The surface this binder covered was a mostly helical face of a rhodanese domain-containing protein from an unclassified Bacteroidota bacterium, with aromatic and aliphatic side chains lying among polar and acidic ones. The binder was an antibody Fv. All structures and outcomes here were computed, so any change in binding is a prediction, not a measurement.

Target: MIYDKIITPLQLKKKIANEDELFIIDTRENTSFLKPIDSAIRLPASKIMEKLDTLPKEKPIILYCSHGVDSFFLMNILITEYGYTDVYSLKSGLEGWHKFIEKGAQ

Starting Fv: VH: EVQLVESGGGLVQPGGSLRLSCAASGYIDDSGSIHWVRQAPGKGLEWIGGIDELDGKAIFSPKFKGRFTISADTSKNTAYLQMNSLRAEDTAVYYCARFLYEEMQTYWGQGTLVTVSS VL: DIQMTQSPSSLSASVGDRVTITCRASSSQKLALYHWYQQKPGKAPKLLIYSTRGLQSGVPSRFSGSRSGTDFTLTISSLQPEDFATYYCQQGYHFSKTATFGQGTKVEIK

Computed backbone of the complex, before any changes:
Amino acid sequence: MIYDKIITPLQLKKKIANEDELFIIDTRENTSFLKPIDSAIRLPASKIMEKLDTLPKEKPIILYCSHGVDSFFLMNILITEYGYTDVYSLKSGLEGWHKFIEKGAQ
Amino acid sequence: EVQLVESGGGLVQPGGSLRLSCAASGYIDDSGSIHWVRQAPGKGLEWIGGIDELDGKAIFSPKFKGRFTISADTSKNTAYLQMNSLRAEDTAVYYCARFLYEEMQTYWGQGTLVTVSS
Amino acid sequence: DIQMTQSPSSLSASVGDRVTITCRASSSQKLALYHWYQQKPGKAPKLLIYSTRGLQSGVPSRFSGSRSGTDFTLTISSLQPEDFATYYCQQGYHFSKTATFGQGTKVEIK
């Protein structure tokens, strides 16, 4: 089910902490406002379909954008039309991530 | 349980104007866009345009750009369709629909009838 | 500017029949999702199938969706009396910046 692939910041933190190789993709078209997640590779949603051959098949792929909307639709497309099975979208996007990290730093 | 209620339909003369409202209620932990879709008697569904709840930007089908405008008042959870220079062919039931981003869910109102006649 | 062309425009079938409705997109869009709606007389449309093949909550398993290239198919495996309705395909709004509907297929029960 595609809804099982929407992950929270806590779930992402746990995936990062497991030291598994994650392929984290920043899908924002414009990145000037918020700092990306460390180790993320930038691949805008408008360009990712041209670059499908560059995406790993054997590693979890984590998609995010500013609010989680673009990344969710892109995840849905990859799963339903392009056969991906280990692709996730970060709930509430980068804004949700920064809020989560800020609260955890207190 | 999201609910949408259209209002503002009725009889209007050709060349006239009318503003439809779409009031949304019910809690949802998701964002979306509000769209207007019309259906002339005996005809299919025709998308007019939509407005994104996050950035407030409206996008229109090329057919309706210029005569119709879409706006929203987020403090009232209400979207509006302003229709100007109405013609007989604009006679239709007008639906609003909310397309959710993260749940792949749509909610529809029951529609409001607009009749353009002398 | 994309067009969604449905066929047939109408059909009649008996209870228990397998019914197939086809929708063709005028061009291939890589950043688009495709959906199916059911509309009964006097009612608003209801989302039936999302993202080509996903069943919406509460939709019976006799409904299914599939895709081959730009051709999308809605199938009702065993038609029931409550399935009398008009069915629409739609290219979704988000990335495409359009929400184009097909012209509809009316299913009549004999």

Numbering runs sequentially along each chain, not by an antibody scheme. Binder residues carry VH or VL, and unprefixed residues are the target's.

Round 1 tried VL H94F/S96T. VL His94 in CDR-L3 had packed against Val69, Asp70 and Phe73 and hydrogen-bonded to Asp70, while VL Ser96 had no steady contact. The pair came out ahead in the prediction and became the working design. VL Phe94 gave up the hydrogen bond and lay against Ala45, Asp70, Phe73 and Leu74, while VL Thr96 stayed clear. A nonpolar ring plausibly suited this largely hydrophobic patch, though neither change was tested alone.

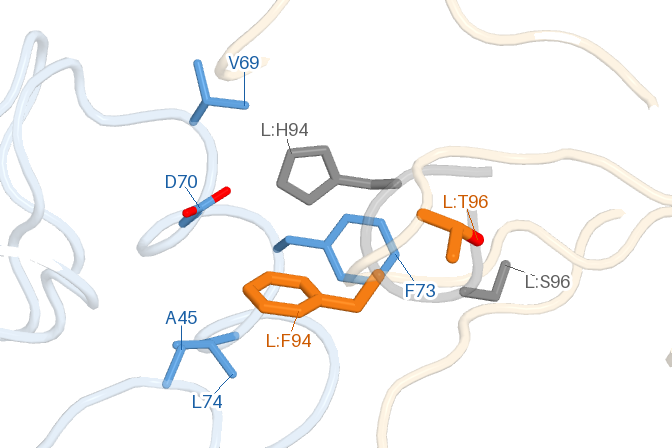
VL H94F/S96T near Ala45, Asp70, Phe73 and Leu74, with old side chains gray, new ones orange and target residues blue. Here and below, any dashes link polar atoms that lie close in one sampled model; the text counts only contacts that most of the models share.

Round 2 combined VH E102I with VL L31D/L33N/F95I. VH Glu102 had touched Gly68 and Lys91 and hydrogen-bonded to the Ser92 backbone. VL Leu31 had met Met49, VL Leu33 had covered Phe73, Asn76 and Ile77, and VL Phe95 had rested on Ala45 and Ser46. The variant was predicted to bind far worse and could not be placed reliably. Putting polar groups where leucines had met hydrophobic surface was one likely cost.

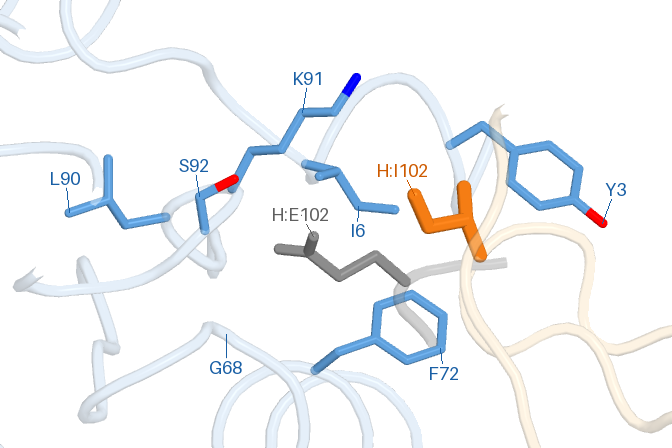
VH E102I with Gly68, Phe72, Lys91 and Ser92.

In round 3 the changes were VH L54I and VL K30R/Y50L/F94P. VH Leu54 had contacted His67, VL Lys30 had contacted Met49, and framework VL Tyr50 had contacted Ile2. VL Phe94 had occupied the patch around Phe73. This set underperformed badly in silico, leaving no trustworthy pose. Proline may have both vacated the patch and distorted CDR-L3.

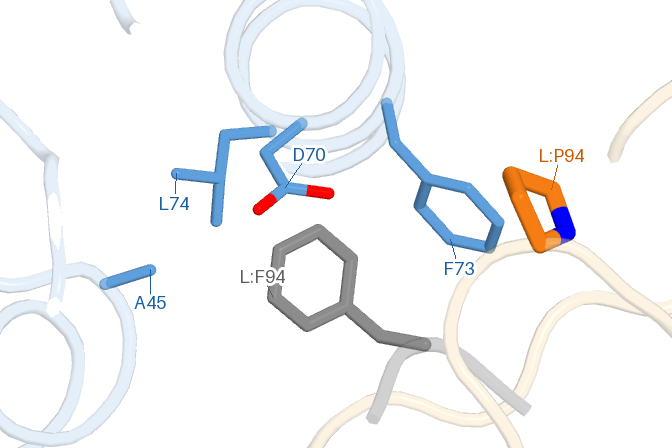
VL F94P, overlaid on the earlier pose, with Ala45, Asp70, Phe73 and Leu74.

Round 4 made VL S51T/R53Y in CDR-L2. VL Ser51 had hydrogen-bonded to Asn76 and touched Thr80, and VL Arg53 had bonded to the Thr80 backbone. The pair fell far behind in the prediction, with no dependable binding mode. An added methyl or a rigid ring may have upset those hydrogen bonds.

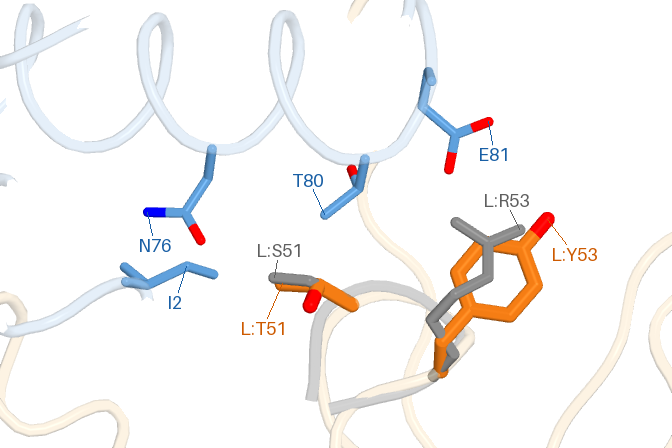
VL S51T/R53Y with Asn76, Thr80 and Glu81.

Round 5 tested VL L31I/G92P. VL Leu31 had packed against Met49, and VL Gly92 had only grazed Phe73. The combination was predicted to be very harmful, and its placement was uncertain. Proline restricts the backbone and removes its amide hydrogen, which CDR-L3 may not have tolerated, but the isoleucine could also have contributed.

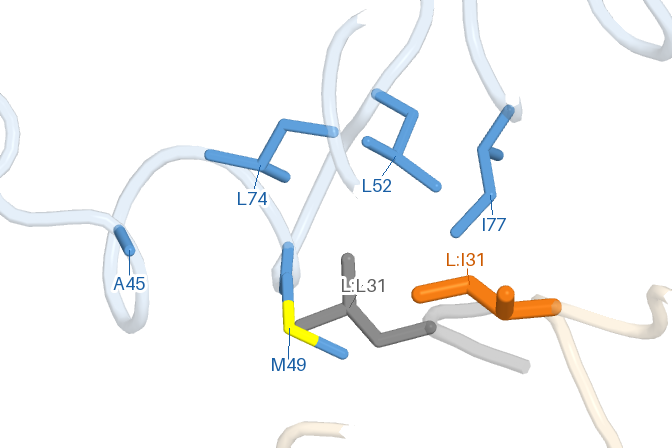
VL L31I with Met49, Leu74 and Ile77.

Round 6 brought VL R53W/F94V, replacing the arginine bonded to the Thr80 backbone and the ring lying on Ala45, Asp70, Phe73 and Leu74. Predicted binding was much worse, and no convincing pose emerged. Valine probably lacked the ring's reach, and tryptophan may have been a poor substitute for a flexible hydrogen-bond donor.

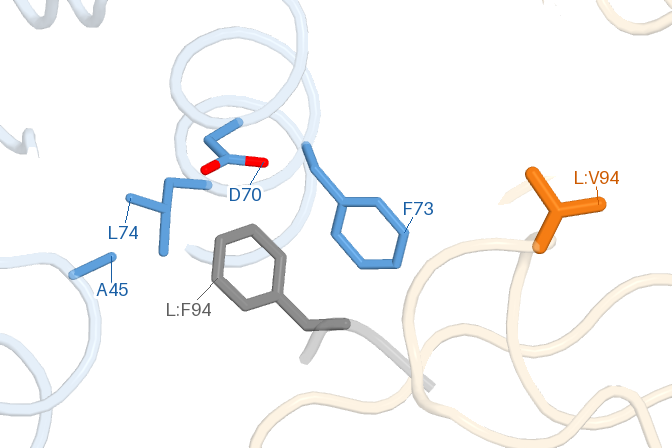
VL F94V, overlaid on the earlier pose, with Ala45, Asp70, Phe73 and Leu74.

Round 7 paired VH E102D with VL L33M. The glutamate had reached Gly68, Lys91 and the Ser92 backbone, and the leucine had sat on Phe73, Asn76 and Ile77. The pair underperformed by a wide margin in silico, without a reliable pose. Both swaps were conservative, so side-chain length or shape may have mattered at either site.

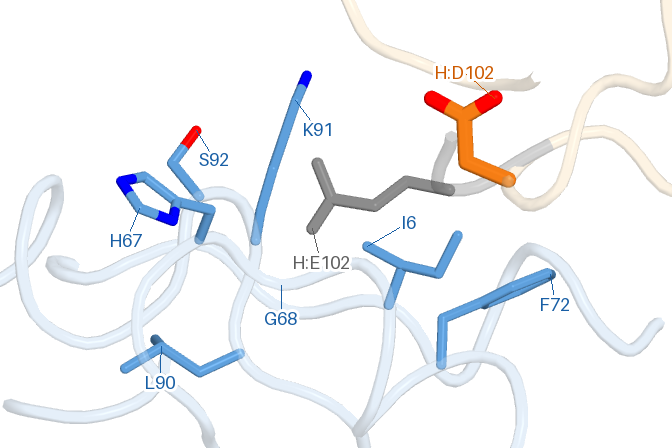
VH E102D with Gly68, Lys91 and Ser92.

Round 8 tried VH E102Q/M104Q in CDR-H3. VH Glu102 still lay by Gly68, Lys91 and Ser92, while VH Met104 had packed on Phe72 and Asn76 and bonded to Tyr3 through its backbone. This variant was predicted to bind better, and both changes were kept. VH Gln102 moved to Ile6, and VH Gln104 hydrogen-bonded to Asn76, which lost its bond to VL Ser51. CDR-H2 gained contacts with His67 and Val69. Long, neutral amides may have let the heavy chain settle differently.

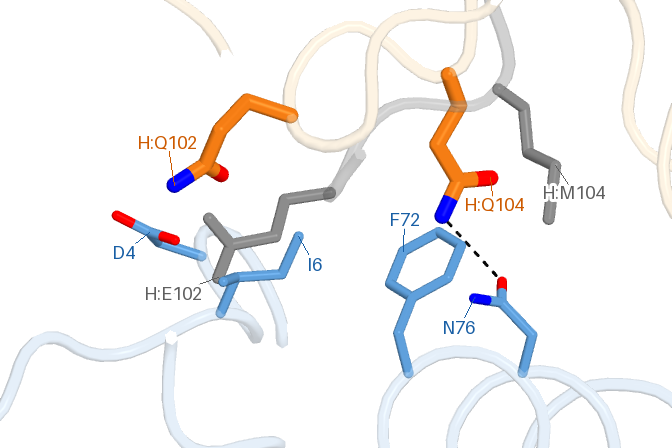
VH E102Q/M104Q, with the old binder overlaid on the new pose, near Ile6, Phe72 and Asn76.

Round 9 joined VH Y101R to VL K97F. VH Tyr101 had packed against Ile6 and Phe72, and VL Lys97 had formed a salt bridge with Asp70 while touching Phe73. The prediction put the variant far behind and could not settle on a pose. Placing a charge against hydrophobic residues and taking away the partner of Asp70 were both plausible causes.

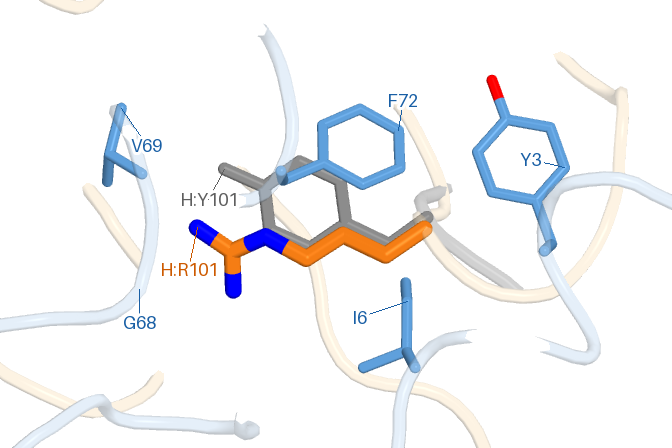
VH Y101R with Tyr3, Ile6, Val69 and Phe72.

Round 10 made the single change VL G92V, where glycine had merely brushed Phe73. It was predicted to be helpful and joined the working design. VL Val92 packed against Phe73, probably filling spare room beside the ring. That suggested that any trouble from proline in round 5 had more to do with the backbone than with bulk.

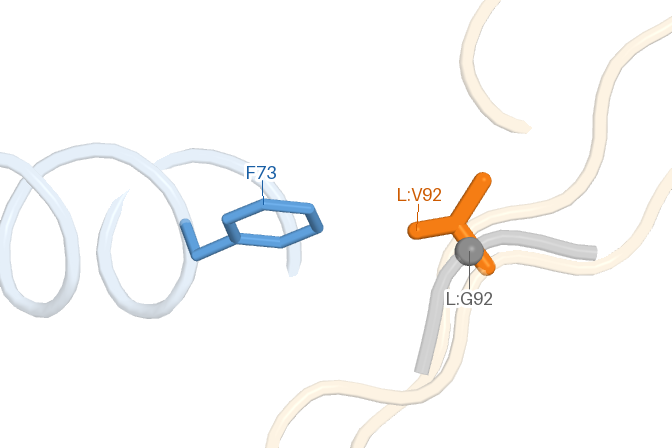
VL G92V beside Phe73.

Round 11 combined VH D29Y/I34M/L100P with VL K30E. None of the VH residues had made steady contact, while VL Lys30 had touched Met49 and bonded to Tyr82 through its backbone. The set outperformed the working design in silico and replaced it. VL Glu30 kept the same contacts, VH Pro100 just brushed Phe72, and VH Tyr29 and VH Met34 made none that lasted. Elsewhere, VH Tyr101 reached Phe73, VH Gln104 met Tyr3 and VL Ser51 regained Asn76, while CDR-H2 lost its recent gains. The changed residues' own contacts did not explain the result.

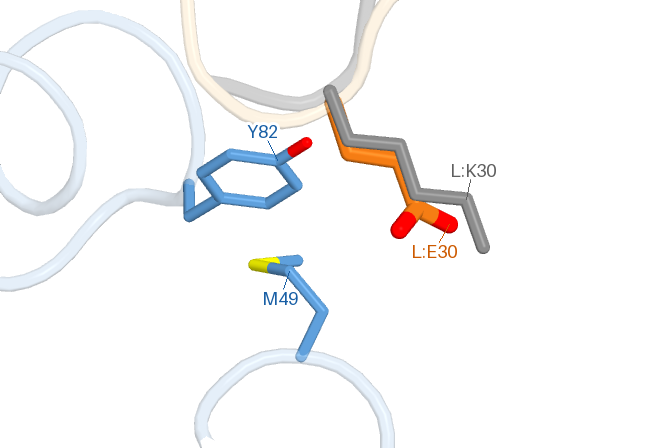
VL K30E with Met49 and Tyr82.

Round 12 tested VH S31H, at a CDR-H1 serine that had rested against His67. It was predicted to be harmless but no improvement, so serine stayed. VH His31 touched the same residue, and its larger ring apparently found nothing more to engage.

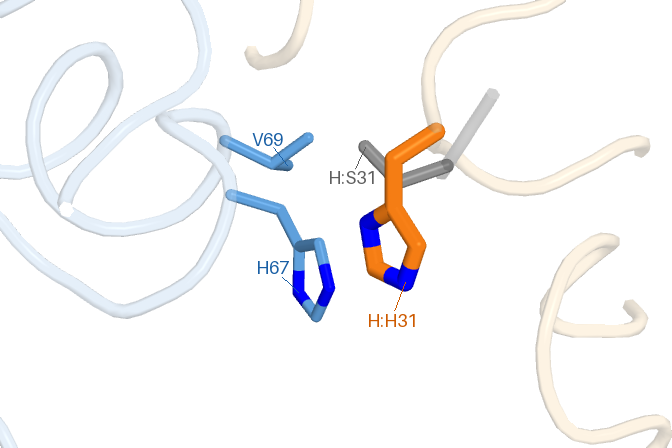
VH S31H with His67 and Val69.

Round 13 tried VH E103T/T106M. VH Glu103 had only skimmed Phe72, and VH Thr106 had no steady contact. The pair came out behind in the prediction. VH Thr103 grazed Tyr3, and VH Met106 stayed clear. VH Gln104 picked up Phe72 and a hydrogen bond to Asn76, while VH Tyr101 traded Phe73 for Val69, so a shift in CDR-H3 may have been responsible.

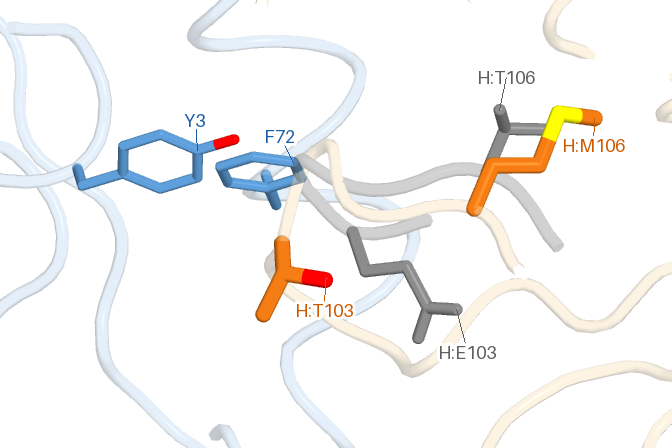
VH E103T/T106M with Tyr3 and Phe72.

Round 14 made VH L54V and VL Y50T. The leucine had packed on His67, and the tyrosine by then hardly reached Ile2. Predicted binding was about the same, and the pair was not adopted. Neither smaller residue held a steady contact, suggesting that these peripheral interactions contributed little.

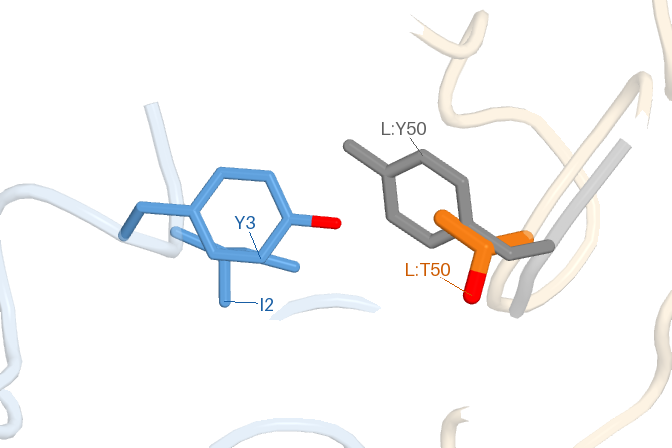
VL Y50T with Ile2 and Tyr3.

Round 15 introduced VL E30V/F95Q. VL Glu30 had touched Met49 and bonded to Tyr82 through its backbone, and VL Phe95 had covered Ala45 and Ser46. The variant was predicted to bind worse. VL Val30 kept the backbone bond but lost Met49, and VL Gln95 only skimmed the ring's former partners. CDR-H3 gained some contacts, apparently too little to offset the thinner light-chain packing.

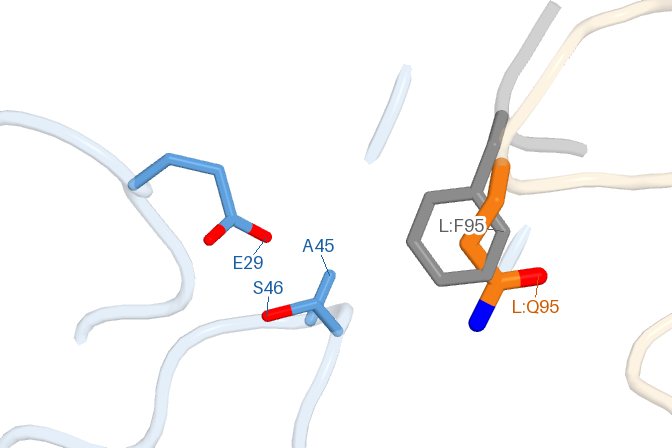
VL F95Q with Glu29, Ala45 and Ser46.

Round 16 paired VH Q104L with VL L31I. VH Gln104 had rested on Tyr3, and VL Leu31 by then nestled among Ile48, Met49, Leu74 and Ile77. The pair underperformed in silico. VH Leu104 touched Ile2, Tyr3 and Phe72, with a backbone bond to Tyr3, but VL Ile31 retained only Met49. VL Glu30 lost its contacts and VL Ser51 its hydrogen bond, although VL Arg53 gained a salt bridge to Glu81. Isoleucine, which branches nearer the backbone, probably fitted the pocket poorly, consistent with round 5.

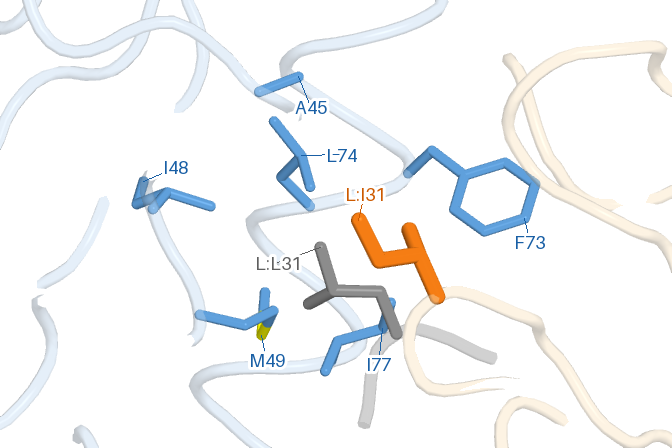
VL L31I with Ile48, Met49, Leu74 and Ile77.

Round 17 combined VH P100L with VL L33I/T52I/F94N. VH Pro100 had grazed Phe72, VL Leu33 had covered Phe73, Asn76 and Ile77, VL Thr52 had hydrogen-bonded to Glu81, and VL Phe94 had filled the patch by Phe73 and Leu74. The set was predicted to be very harmful and gave no credible pose. Losing the hydroxyl and the ring were likely costs, though no change could be singled out.

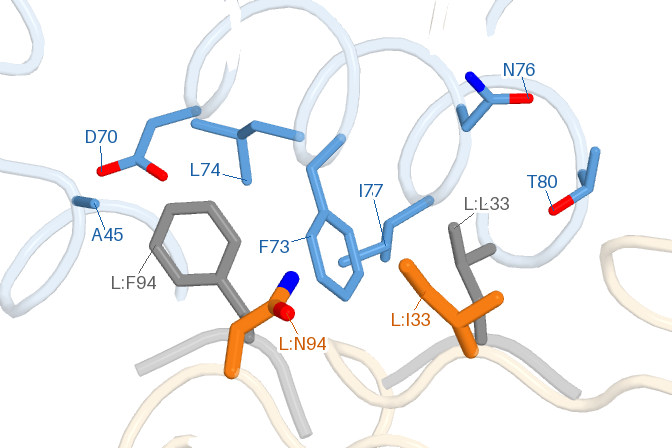
VL L33I/F94N, overlaid on the earlier pose, with Phe73, Leu74, Asn76 and Ile77.

The best design was therefore the one from round 11, carrying VH D29Y/I34M/L100P/E102Q/M104Q and VL K30E/G92V/H94F/S96T. It came out far ahead of the start in the prediction, with a confidently modelled interface.

Final Fv: VH: EVQLVESGGGLVQPGGSLRLSCAASGYIYDSGSMHWVRQAPGKGLEWIGGIDELDGKAIFSPKFKGRFTISADTSKNTAYLQMNSLRAEDTAVYYCARFPYQEQQTYWGQGTLVTVSS VL: DIQMTQSPSSLSASVGDRVTITCRASSSQELALYHWYQQKPGKAPKLLIYSTRGLQSGVPSRFSGSRSGTDFTLTISSLQPEDFATYYCQQVYFFTKTATFGQGTKVEIK

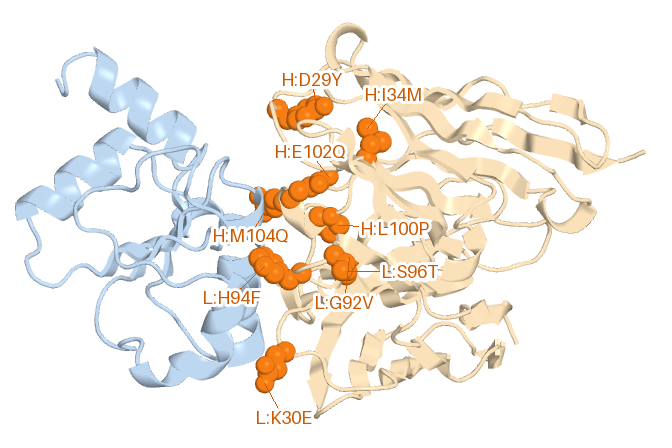
The whole final complex, with the target pale blue, the binder pale orange and side chains that differ from the start as orange spheres.

On this target, the predictions favored close, mostly nonpolar packing around Phe73, supplied largely by the light chain. That meant phenylalanine at VL 94, valine at VL 92, leucine at VL 33 and tyrosine at VH 101. Next door, they favored leucine at VL 31 for the pocket of Ile48, Met49, Leu74 and Ile77, a ring at VL 95 over Ala45 and Ser46, and a side chain at VL 30 long enough to reach Met49.

Around that core, the best-predicted design used polar partners: VL Lys97 for Asp70, VL Ser51 for Asn76, VL Arg53 for the Thr80 backbone, and VL Thr52 and VL Arg67 for Glu81. Glutamines at VH 102 and VH 104 were favored as a pair, while contacts with His67 and Ile2 appeared to matter little.

The predictions argued against shrinking the CDR-L3 rings, putting proline in that loop, replacing the CDR-L1 leucines even with similar residues, and swapping the polar partners for bulkier or hydrophobic ones. Only VL G92V was shown to help on its own in silico, so the other preferences remain inferences, mostly from grouped changes.